# Reading a nanobody's interface with a DUF427 protein

The starting design is a 123-residue nanobody that sits against a DUF427 domain-containing protein from Halomonadaceae, mainly through its CDR3 loop.

Target: MPQAPRITLHPVSQRMQVHVDGKLLVEVIKSTQTLELRETGYPPRHYFPRKDVRMDLLNTSETTTHCPFKGHTVYFSLGERRDIAWSYEQPIEGMETIAGRVAFGGDSVKVQVLNE

Starting nanobody: EVQLVESGGGLVQPGGSLRLSCAASGFIFEEYVTYWVRQAPGKGLEWVSEILPKGDYRKYADSVEGRFTISRDNAKNTLYLQMNSLRPEDTAVYYCAKDEEGFPPHGIERMSRGQGTLVTVSS

Predicted complex (target, then binder):
Amino acid sequence: MPQAPRITLHPVSQRMQVHVDGKLLVEVIKSTQTLELRETGYPPRHYFPRKDVRMDLLNTSETTTHCPFKGHTVYFSLGERRDIAWSYEQPIEGMETIAGRVAFGGDSVKVQVLNE
Amino acid sequence: EVQLVESGGGLVQPGGSLRLSCAASGFIFEEYVTYWVRQAPGKGLEWVSEILPKGDYRKYADSVEGRFTISRDNAKNTLYLQMNSLRPEDTAVYYCAKDEEGFPPHGIERMSRGQGTLVTVSS
């Protein structure tokens, strides 16, 4: 049997916030629309609906990469904090549910799960 | 500093075999997923294979499945790629790679990688 990484997507019911340098960029209050992406060998990563993200504070970066399992990756920056967010606008077949969602990473990013 | 040094490339006839090695330093090798990626002439980077830190899970691109075997020796900080039944389309510079911390995995263009080793498959 081939050994393939397993990517699974899990709705998140908890309230969540993302801050970058103290600015609130994401708040999800009453939604199971946030997806936790689990990939074998990696920590889980949250993919937020674009409507819950302060896209007005972000600029599209010139940086792009691609992942053979998710597709081409576009990146976003917050001022001088380059490439602190990313999205798969046209993911590969099988990954359509993450299309347009935004994930965050890097040392300046704080992701909080709130129990309320 | 992260250093990845690939070796073992060369000229080989179709159907032949080569074994690539990658010496790693400057990071805790046994904690990282590691990859082979390749770049054919005039083409972009292509993911070829990956192996988890403990070596207990391996994955291959469809184009090389059944012909290539990735392995690692954590005591020697070394990654390997055994390439069998080579085809002209396997001609490429092969790179050993790891993900950049804090970014999505498998972001091929952002991976730390060495200078590569050239594999040419030609009669």
């Amino acid at each position: 049997m081939p050994q393939a990484p397993r990517i699974t997507l899990h709705p998140v019911s908890q309230r969540m916030q993302v801050h970058v340098d103290g600015k609130l960029l994401v708040e999800v209050i009453k939604s199971t629309q946030t997806l936790e992406l689990r990939e074998t060998g990696y920590p889980p990563r949250h993919y937020f609906p674009r409507k819950d993200v302060r896209m007005d504070l972000l600029n599209t970066s010139e940086t792009t990469t691609h992942c053979p399992f998710k597709g081409h990756t576009v990146y976003f920056s917050l001022g001088e904090r380059r490439d602190i967010a990313w999205s798969y606008e046209q993911p590969i077949e099988g990954m359509e549910t993450i299309a347009g969602r935004v994930a965050f990473g890097g040392d300046s990013v704080k992701v909080q799960v709130l129990n309320e | 500093e992260v250093q990845l040094v690939e070796s073992g490339g060369g000229l080989v006839q179709p159907g032949g075999s080569l074994r690539l090695s990658c010496a790693a330093s400057g990071f805790i090798f046994e904690e990282y997923v590691t990859y082979w990626v390749r770049q054919a002439p005039g083409k972009g980077l292509e993911w070829v294979s990956e192996i988890l830190p403990k070596g207990d899970y391996r994955k291959y691109a469809d184009s090389v499945e059944g012909r290539f075997t990735i392995s690692r020796d954590n005591a020697k900080n070394t990654l390997y790629l055994q390439m069998n039944s080579l085809r002209p389309e396997d001609t490429a510079v092969y790179y050993c790679a790891k993900d950049e911390e804090g970014f999505p995995p498998h972001g091929i263009e952002r991976m730390s990688r060495g200078q590569g080793t050239l594999v040419t498959v030609s009669s």

Numbering is sequential along each chain, without an antibody scheme, and residues are the nanobody's unless marked as the target's. CDR3 runs alongside target Thr63 to Phe69 and covers target Tyr75 and Trp86. CDR1 joins it around target Tyr42, while framework Trp47 rests on target Pro68 and Phe69.

All structures and outcomes here come from comparing computed models, not from measurement. Each variant is built on the template, the best design so far.

## 1. Position 110

Arg110 in CDR3 lies against target Thr63 and Thr65 and forms a salt bridge with target Asp83. Should phenylalanine in its place be avoided?

Prediction: Yes, binding drops sharply. No reliable pose emerges; perhaps a rigid, uncharged ring suits this polar patch poorly.

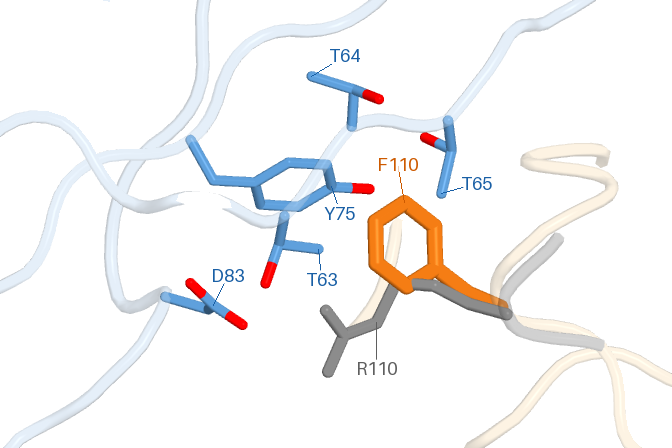
Phenylalanine (new, orange) in place of Arg110 (old, gray), overlaid on the template's pose, with target Thr63, Thr65 and Asp83 (blue). Here and below, any dashes link polar atoms that lie close in one sampled model; the text counts only contacts that most of the models share.

## 2. Position 108

Ile108 in CDR3 touches target His66 and Pro68, sharing a backbone hydrogen bond with the histidine. Would you expect asparagine here to loosen the hold?

Prediction: Yes, it loosens. The pose becomes uncertain, possibly because asparagine is too short and polar to cover target Pro68.

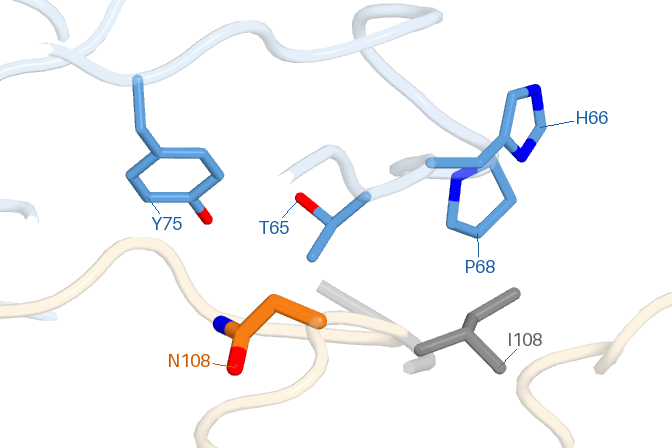
Asparagine in place of Ile108, with target His66 and Pro68.

## 3. Position 110

With tyrosine in place of Arg110, which pairs with target Asp83, is the nanobody a weaker or stronger partner?

Prediction: Weaker, it appears. It finds no convincing placement, suggesting that a hydroxyl cannot make a ring stand in for a flexible, charged chain.

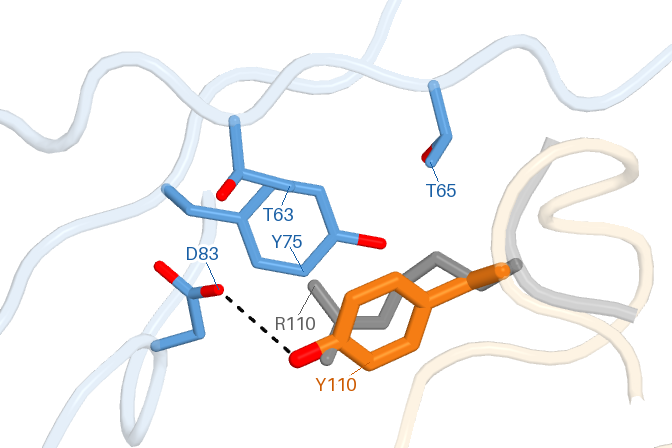
Tyrosine in place of Arg110, with target Thr63, Thr65 and Asp83.

## 4. Position 107

Gly107 in CDR3 just grazes target Thr65 and His66. Does arginine in its place damage binding?

Prediction: It does; binding suffers. The pose is unresolved, and so long a side chain may lack room.

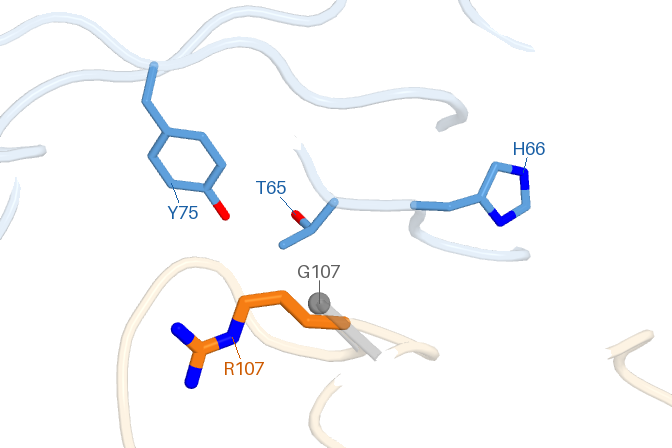
Arginine in place of Gly107, with target Thr65 and His66.

## 5. Position 33

Val33 in CDR1 leans on target Tyr42. Should leucine in its place be avoided?

Prediction: Yes, binding falls steeply, with no dependable pose. Both residues are hydrophobic, so size or shape is the likely problem.

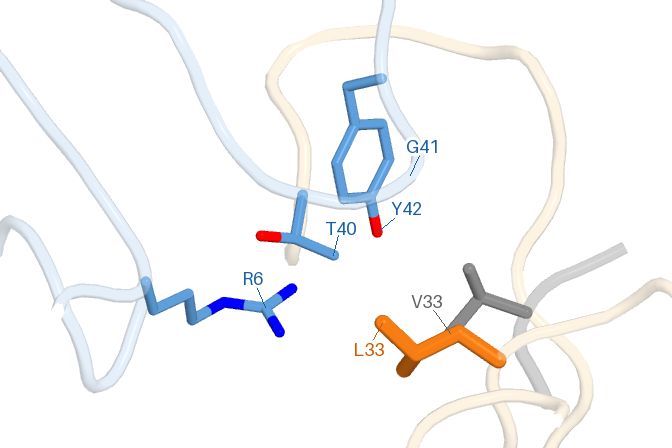
Leucine in place of Val33, with target Gly41 and Tyr42.

## 6. Position 103

Phe103 in CDR3 rests against target Tyr75 and Asp83. Would you expect lysine here to loosen the hold?

Prediction: Yes, greatly. No clear pose remains. A positive charge near the aspartate apparently cannot repay the loss of aromatic packing.

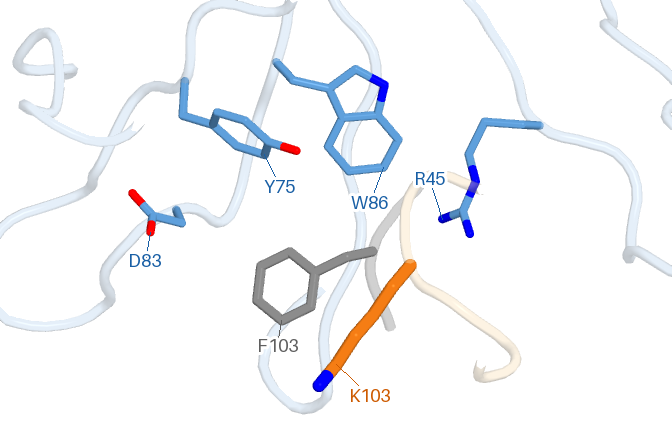
Lysine in place of Phe103, with target Tyr75 and Asp83.

## 7. Positions 103 and 110

Phe103 and Arg110 both contact target Asp83. Is a variant with tyrosine in place of Phe103 and lysine in place of Arg110 a weaker or stronger partner?

Prediction: Much stronger, it appears, and it becomes the template. Tyr103 keeps the ring's packing and adds a hydrogen bond to target Asp83. Lys110 still touches target Thr63 and Thr65, though the salt bridge and some contacts elsewhere disappear. The new bond may explain the gain, but this variant cannot separate the substitutions.

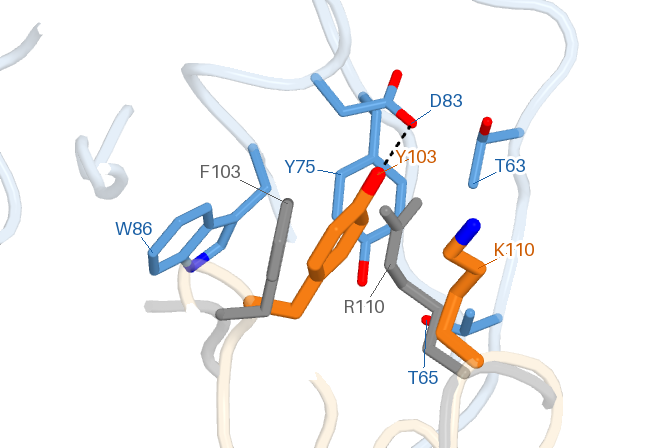
Tyrosine in place of Phe103 and lysine in place of Arg110, with target Thr65, Tyr75 and Asp83.

## 8. Positions 50 and 107

Glu50 in CDR2 brushes target Tyr42 and Phe69, and Gly107 skims target Thr65 and His66. Does valine in place of Glu50, with aspartate in place of Gly107, damage binding?

Prediction: It does, severely. There is no trustworthy pose, and either substitution could be responsible.

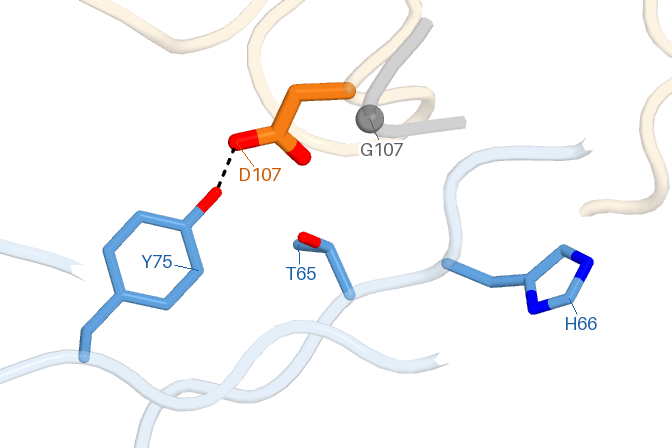
Aspartate in place of Gly107, with target Thr65 and His66.

## 9. Position 102

Gly102 in CDR3 lightly touches target Asp83, Trp86, Gly105 and Gly106. Should aspartate in its place be avoided?

Prediction: Yes, binding drops heavily. The nanobody has no settled placement, perhaps because this spot tolerates added bulk or negative charge poorly.

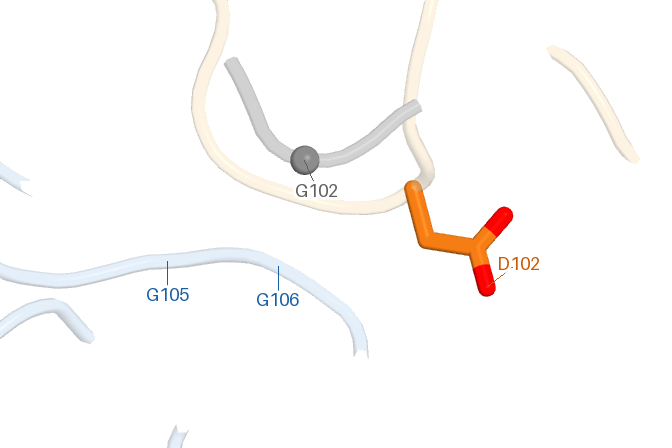
Aspartate in place of Gly102, overlaid on the template's pose, with target Gly105 and Gly106.

## 10. Position 107

Gly107 scarcely reaches target Thr65 and His66. Would you expect alanine in its place to loosen the hold?

Prediction: No, it tightens it, and Ala107 joins the template. Its methyl group meets target Thr65, and Ile108 regains contact with target Pro68. Alanine probably fills a gap too small for arginine.

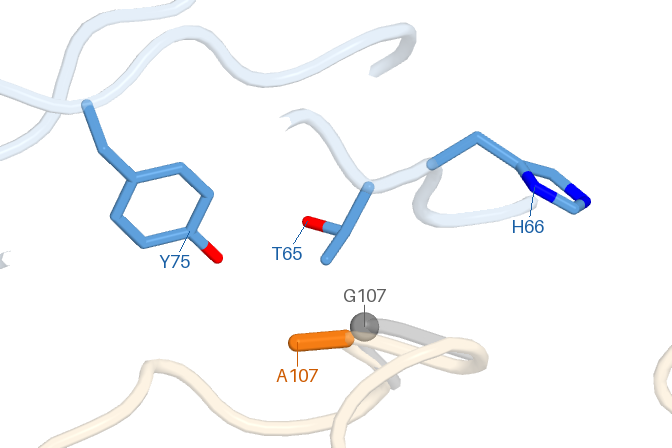
Alanine in place of Gly107, with target Thr65 and His66.

## 11. Position 99

Asp99 in CDR3 now only brushes target Tyr42. Does tyrosine in its place make a weaker or stronger partner?

Prediction: Weaker, it appears. Tyr99 presses against target Tyr42 and hydrogen-bonds to target Arg45. However, Tyr103 loses its bond to target Asp83 and Ile108 its backbone bond to target His66, losses that may outweigh the gains.

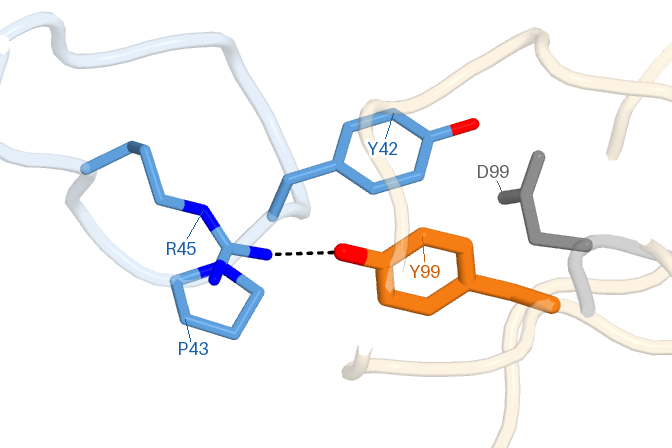
Tyrosine in place of Asp99, with target Tyr42 and Arg45.

## 12. Position 110

Lys110 lies along target Thr63 and Thr65. Does phenylalanine in its place damage binding?

Prediction: It does; binding suffers badly. The ring keeps both contacts and reaches target Tyr75, but the Tyr103 and Ile108 hydrogen bonds vanish. It seems to fit at its neighbours' expense.

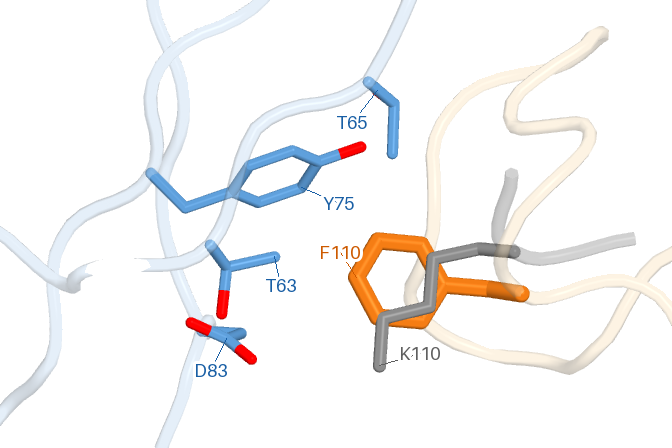
Phenylalanine in place of Lys110, with target Thr63, Thr65 and Tyr75.

## 13. Positions 108 and 110

Ile108 covers target His66 and Pro68, and Lys110 target Thr63 and Thr65. Should valine in place of Ile108, with phenylalanine in place of Lys110, be avoided?

Prediction: Yes, binding plunges. Phe110 again reaches target Tyr75, Val108 makes no lasting contact, and Tyr103 leaves target Tyr75 and Asp83. A smaller neighbour apparently cannot rescue the ring.

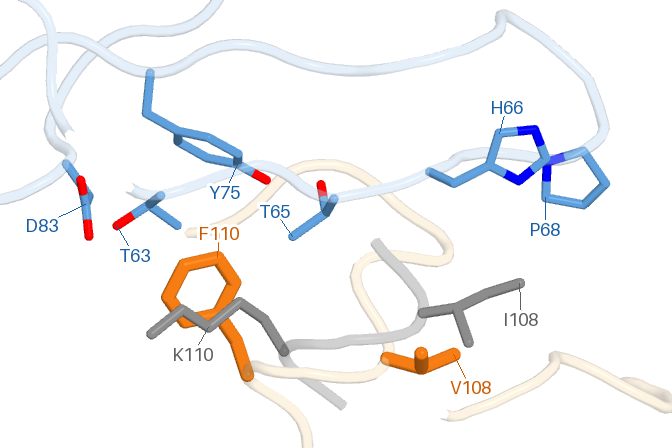
Valine in place of Ile108 and phenylalanine in place of Lys110, with target Thr65, His66 and Tyr75.

## 14. Position 102

Gly102 still grazes target Gly105 and Gly106. With Ala107 in the template, would you expect aspartate in place of Gly102 to loosen the hold?

Prediction: Yes, it loosens. Asp102 meets target Gly106 but sits near target Asp107, so charge repulsion could explain both results for this substitution.

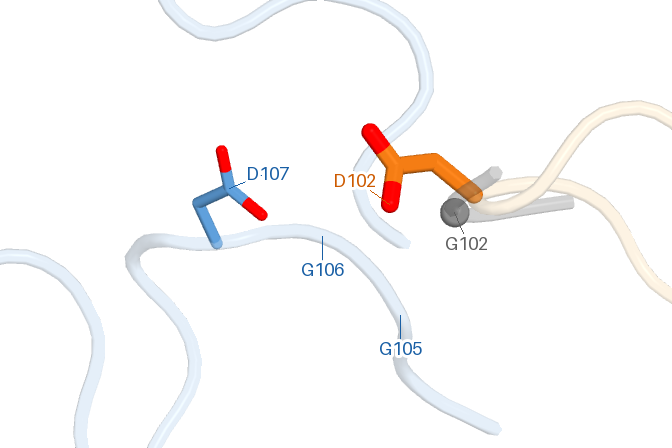
Aspartate in place of Gly102, with target Gly106 and Asp107.

## 15. Positions 59 and 108

Lys59 in CDR2 touches target Arg6, and Ile108 target His66 and Pro68. With serine in place of Lys59 and valine in place of Ile108, is the variant a weaker or stronger partner?

Prediction: Weaker, it seems. Ser59 hardly reaches the target, and Val108 keeps only the backbone bond. Lost packing at either position could be the cause.

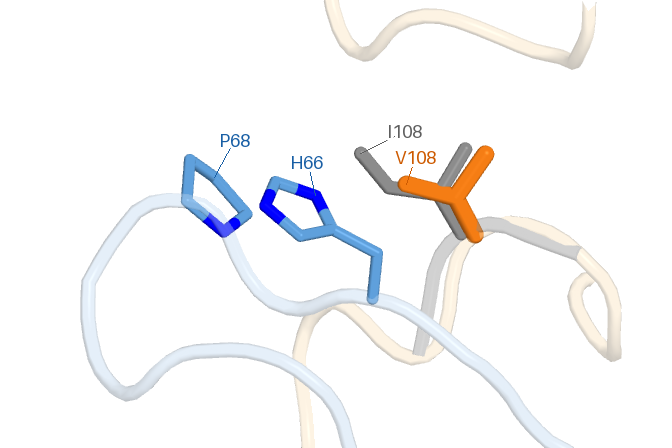
Valine in place of Ile108, with target His66 and Pro68.

## 16. Position 110

Does tyrosine in place of Lys110, which rests on target Thr63 and Thr65, damage binding?

Prediction: It does, greatly. Tyr110 merely skims target Thr63, and both Ile108 and Glu109 lose hydrogen bonds to the backbone of target His66. The ring probably dislodges this stretch of CDR3.

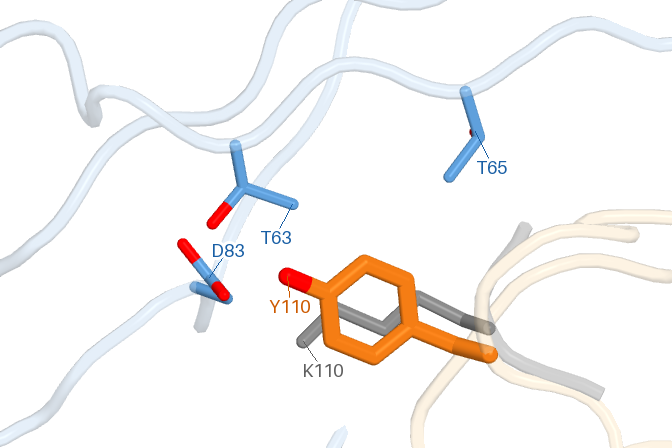
Tyrosine in place of Lys110, with target Thr63 and Thr65.

## 17. Positions 103 and 106

Tyr103 contacts target Tyr75 and Asp83. His106, also in CDR3, hydrogen-bonds to target Glu39 and Tyr42. Should lysine in place of Tyr103, with tryptophan in place of His106, be avoided?

Prediction: Yes, binding drops sharply. Lys103 shifts to target Pro43 and Arg45. Trp106 lies against target Tyr42 and Cys67 to Phe69 without histidine's hydrogen bonds, while Val33 and Tyr35 lose their grip on that tyrosine. Either substitution might drive this rearrangement.

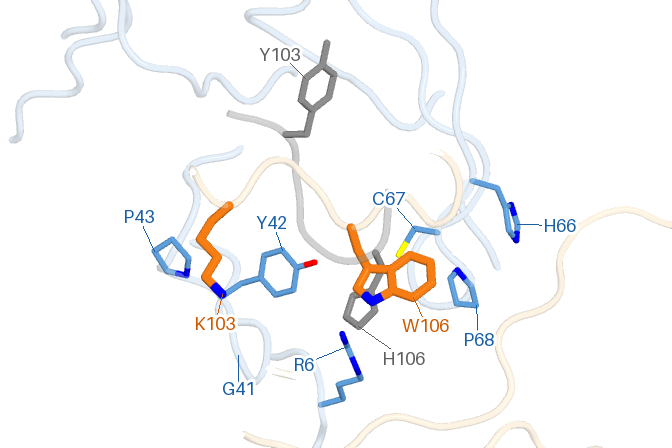
Lysine in place of Tyr103 and tryptophan in place of His106, with target Tyr42, Pro43 and Cys67.

## 18. Position 110

Lys110 touches target Thr63 and Thr65. Would you expect restoring arginine to loosen the hold?

Prediction: No, the hold is about unchanged, and the template keeps lysine. Arginine meets the same threonines. Their equivalence here suggests that Tyr103 supplies the gain in variant 7.

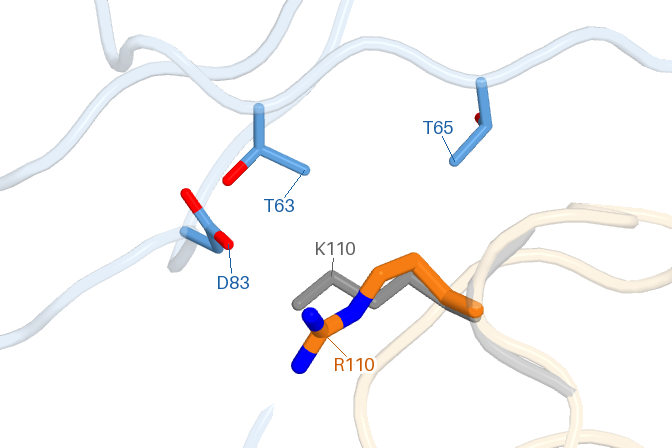
Arginine in place of Lys110, with target Thr63 and Thr65.

## 19. Position 108

Ile108 sits against target His66 and Pro68. Does glutamine in its place make a weaker or stronger partner?

Prediction: Apparently neither, so isoleucine stays. Gln108 keeps the backbone bond and still reaches target Pro68. Since glutamine is one carbon longer than asparagine, reach may matter more here than hydrophobicity.

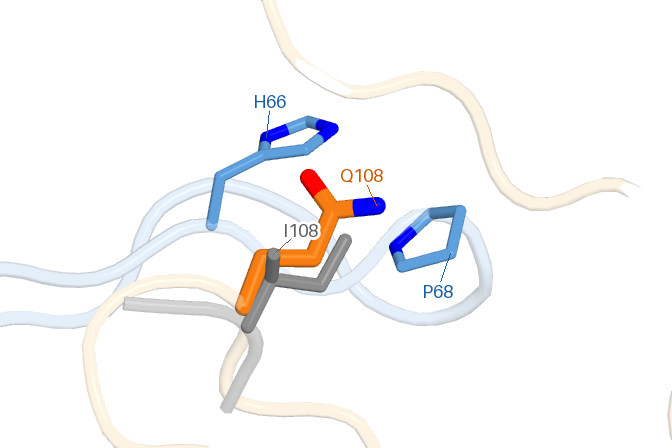
Glutamine in place of Ile108, with target His66 and Pro68.

## What the predictions favor

The best design is variant 10, carrying Tyr103, Ala107 and Lys110. It is predicted to bind far better than the start, with a confidently modelled interface.

Final nanobody: EVQLVESGGGLVQPGGSLRLSCAASGFIFEEYVTYWVRQAPGKGLEWVSEILPKGDYRKYADSVEGRFTISRDNAKNTLYLQMNSLRPEDTAVYYCAKDEEGYPPHAIEKMSRGQGTLVTVSS

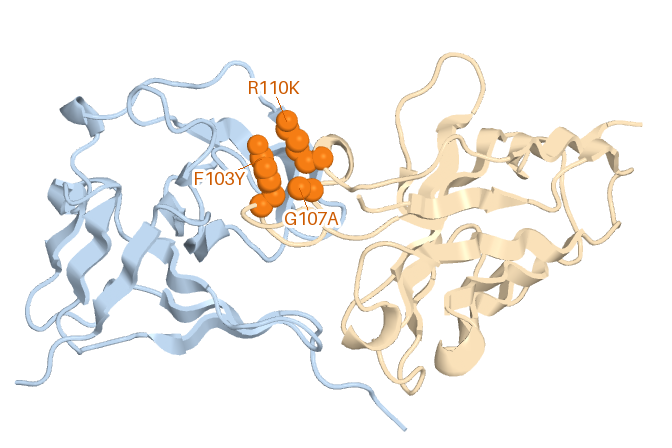
The final complex, with the target pale blue, the nanobody pale orange and the substituted side chains as orange spheres.

CDR3 carries most of the modelled interface. The predictions favor tyrosine at 103 against target Tyr75 and Asp83, a small alanine at 107, enough length at 108 to reach target Pro68, and flexible, positive lysine or arginine at 110. The best model also retains Val33, Tyr35, Pro105 and His106 around target Tyr42, Trp47 on target Pro68 and Phe69, and hydrogen bonds from Ile108 and Glu109 to target His66.

The predictions disfavor rings at 110, arginine at 107, asparagine at 108, lysine at 103, aspartate at 102, tyrosine at 99 and leucine at 33. Against this target, they reward small additions that leave CDR3's hydrogen bonds intact.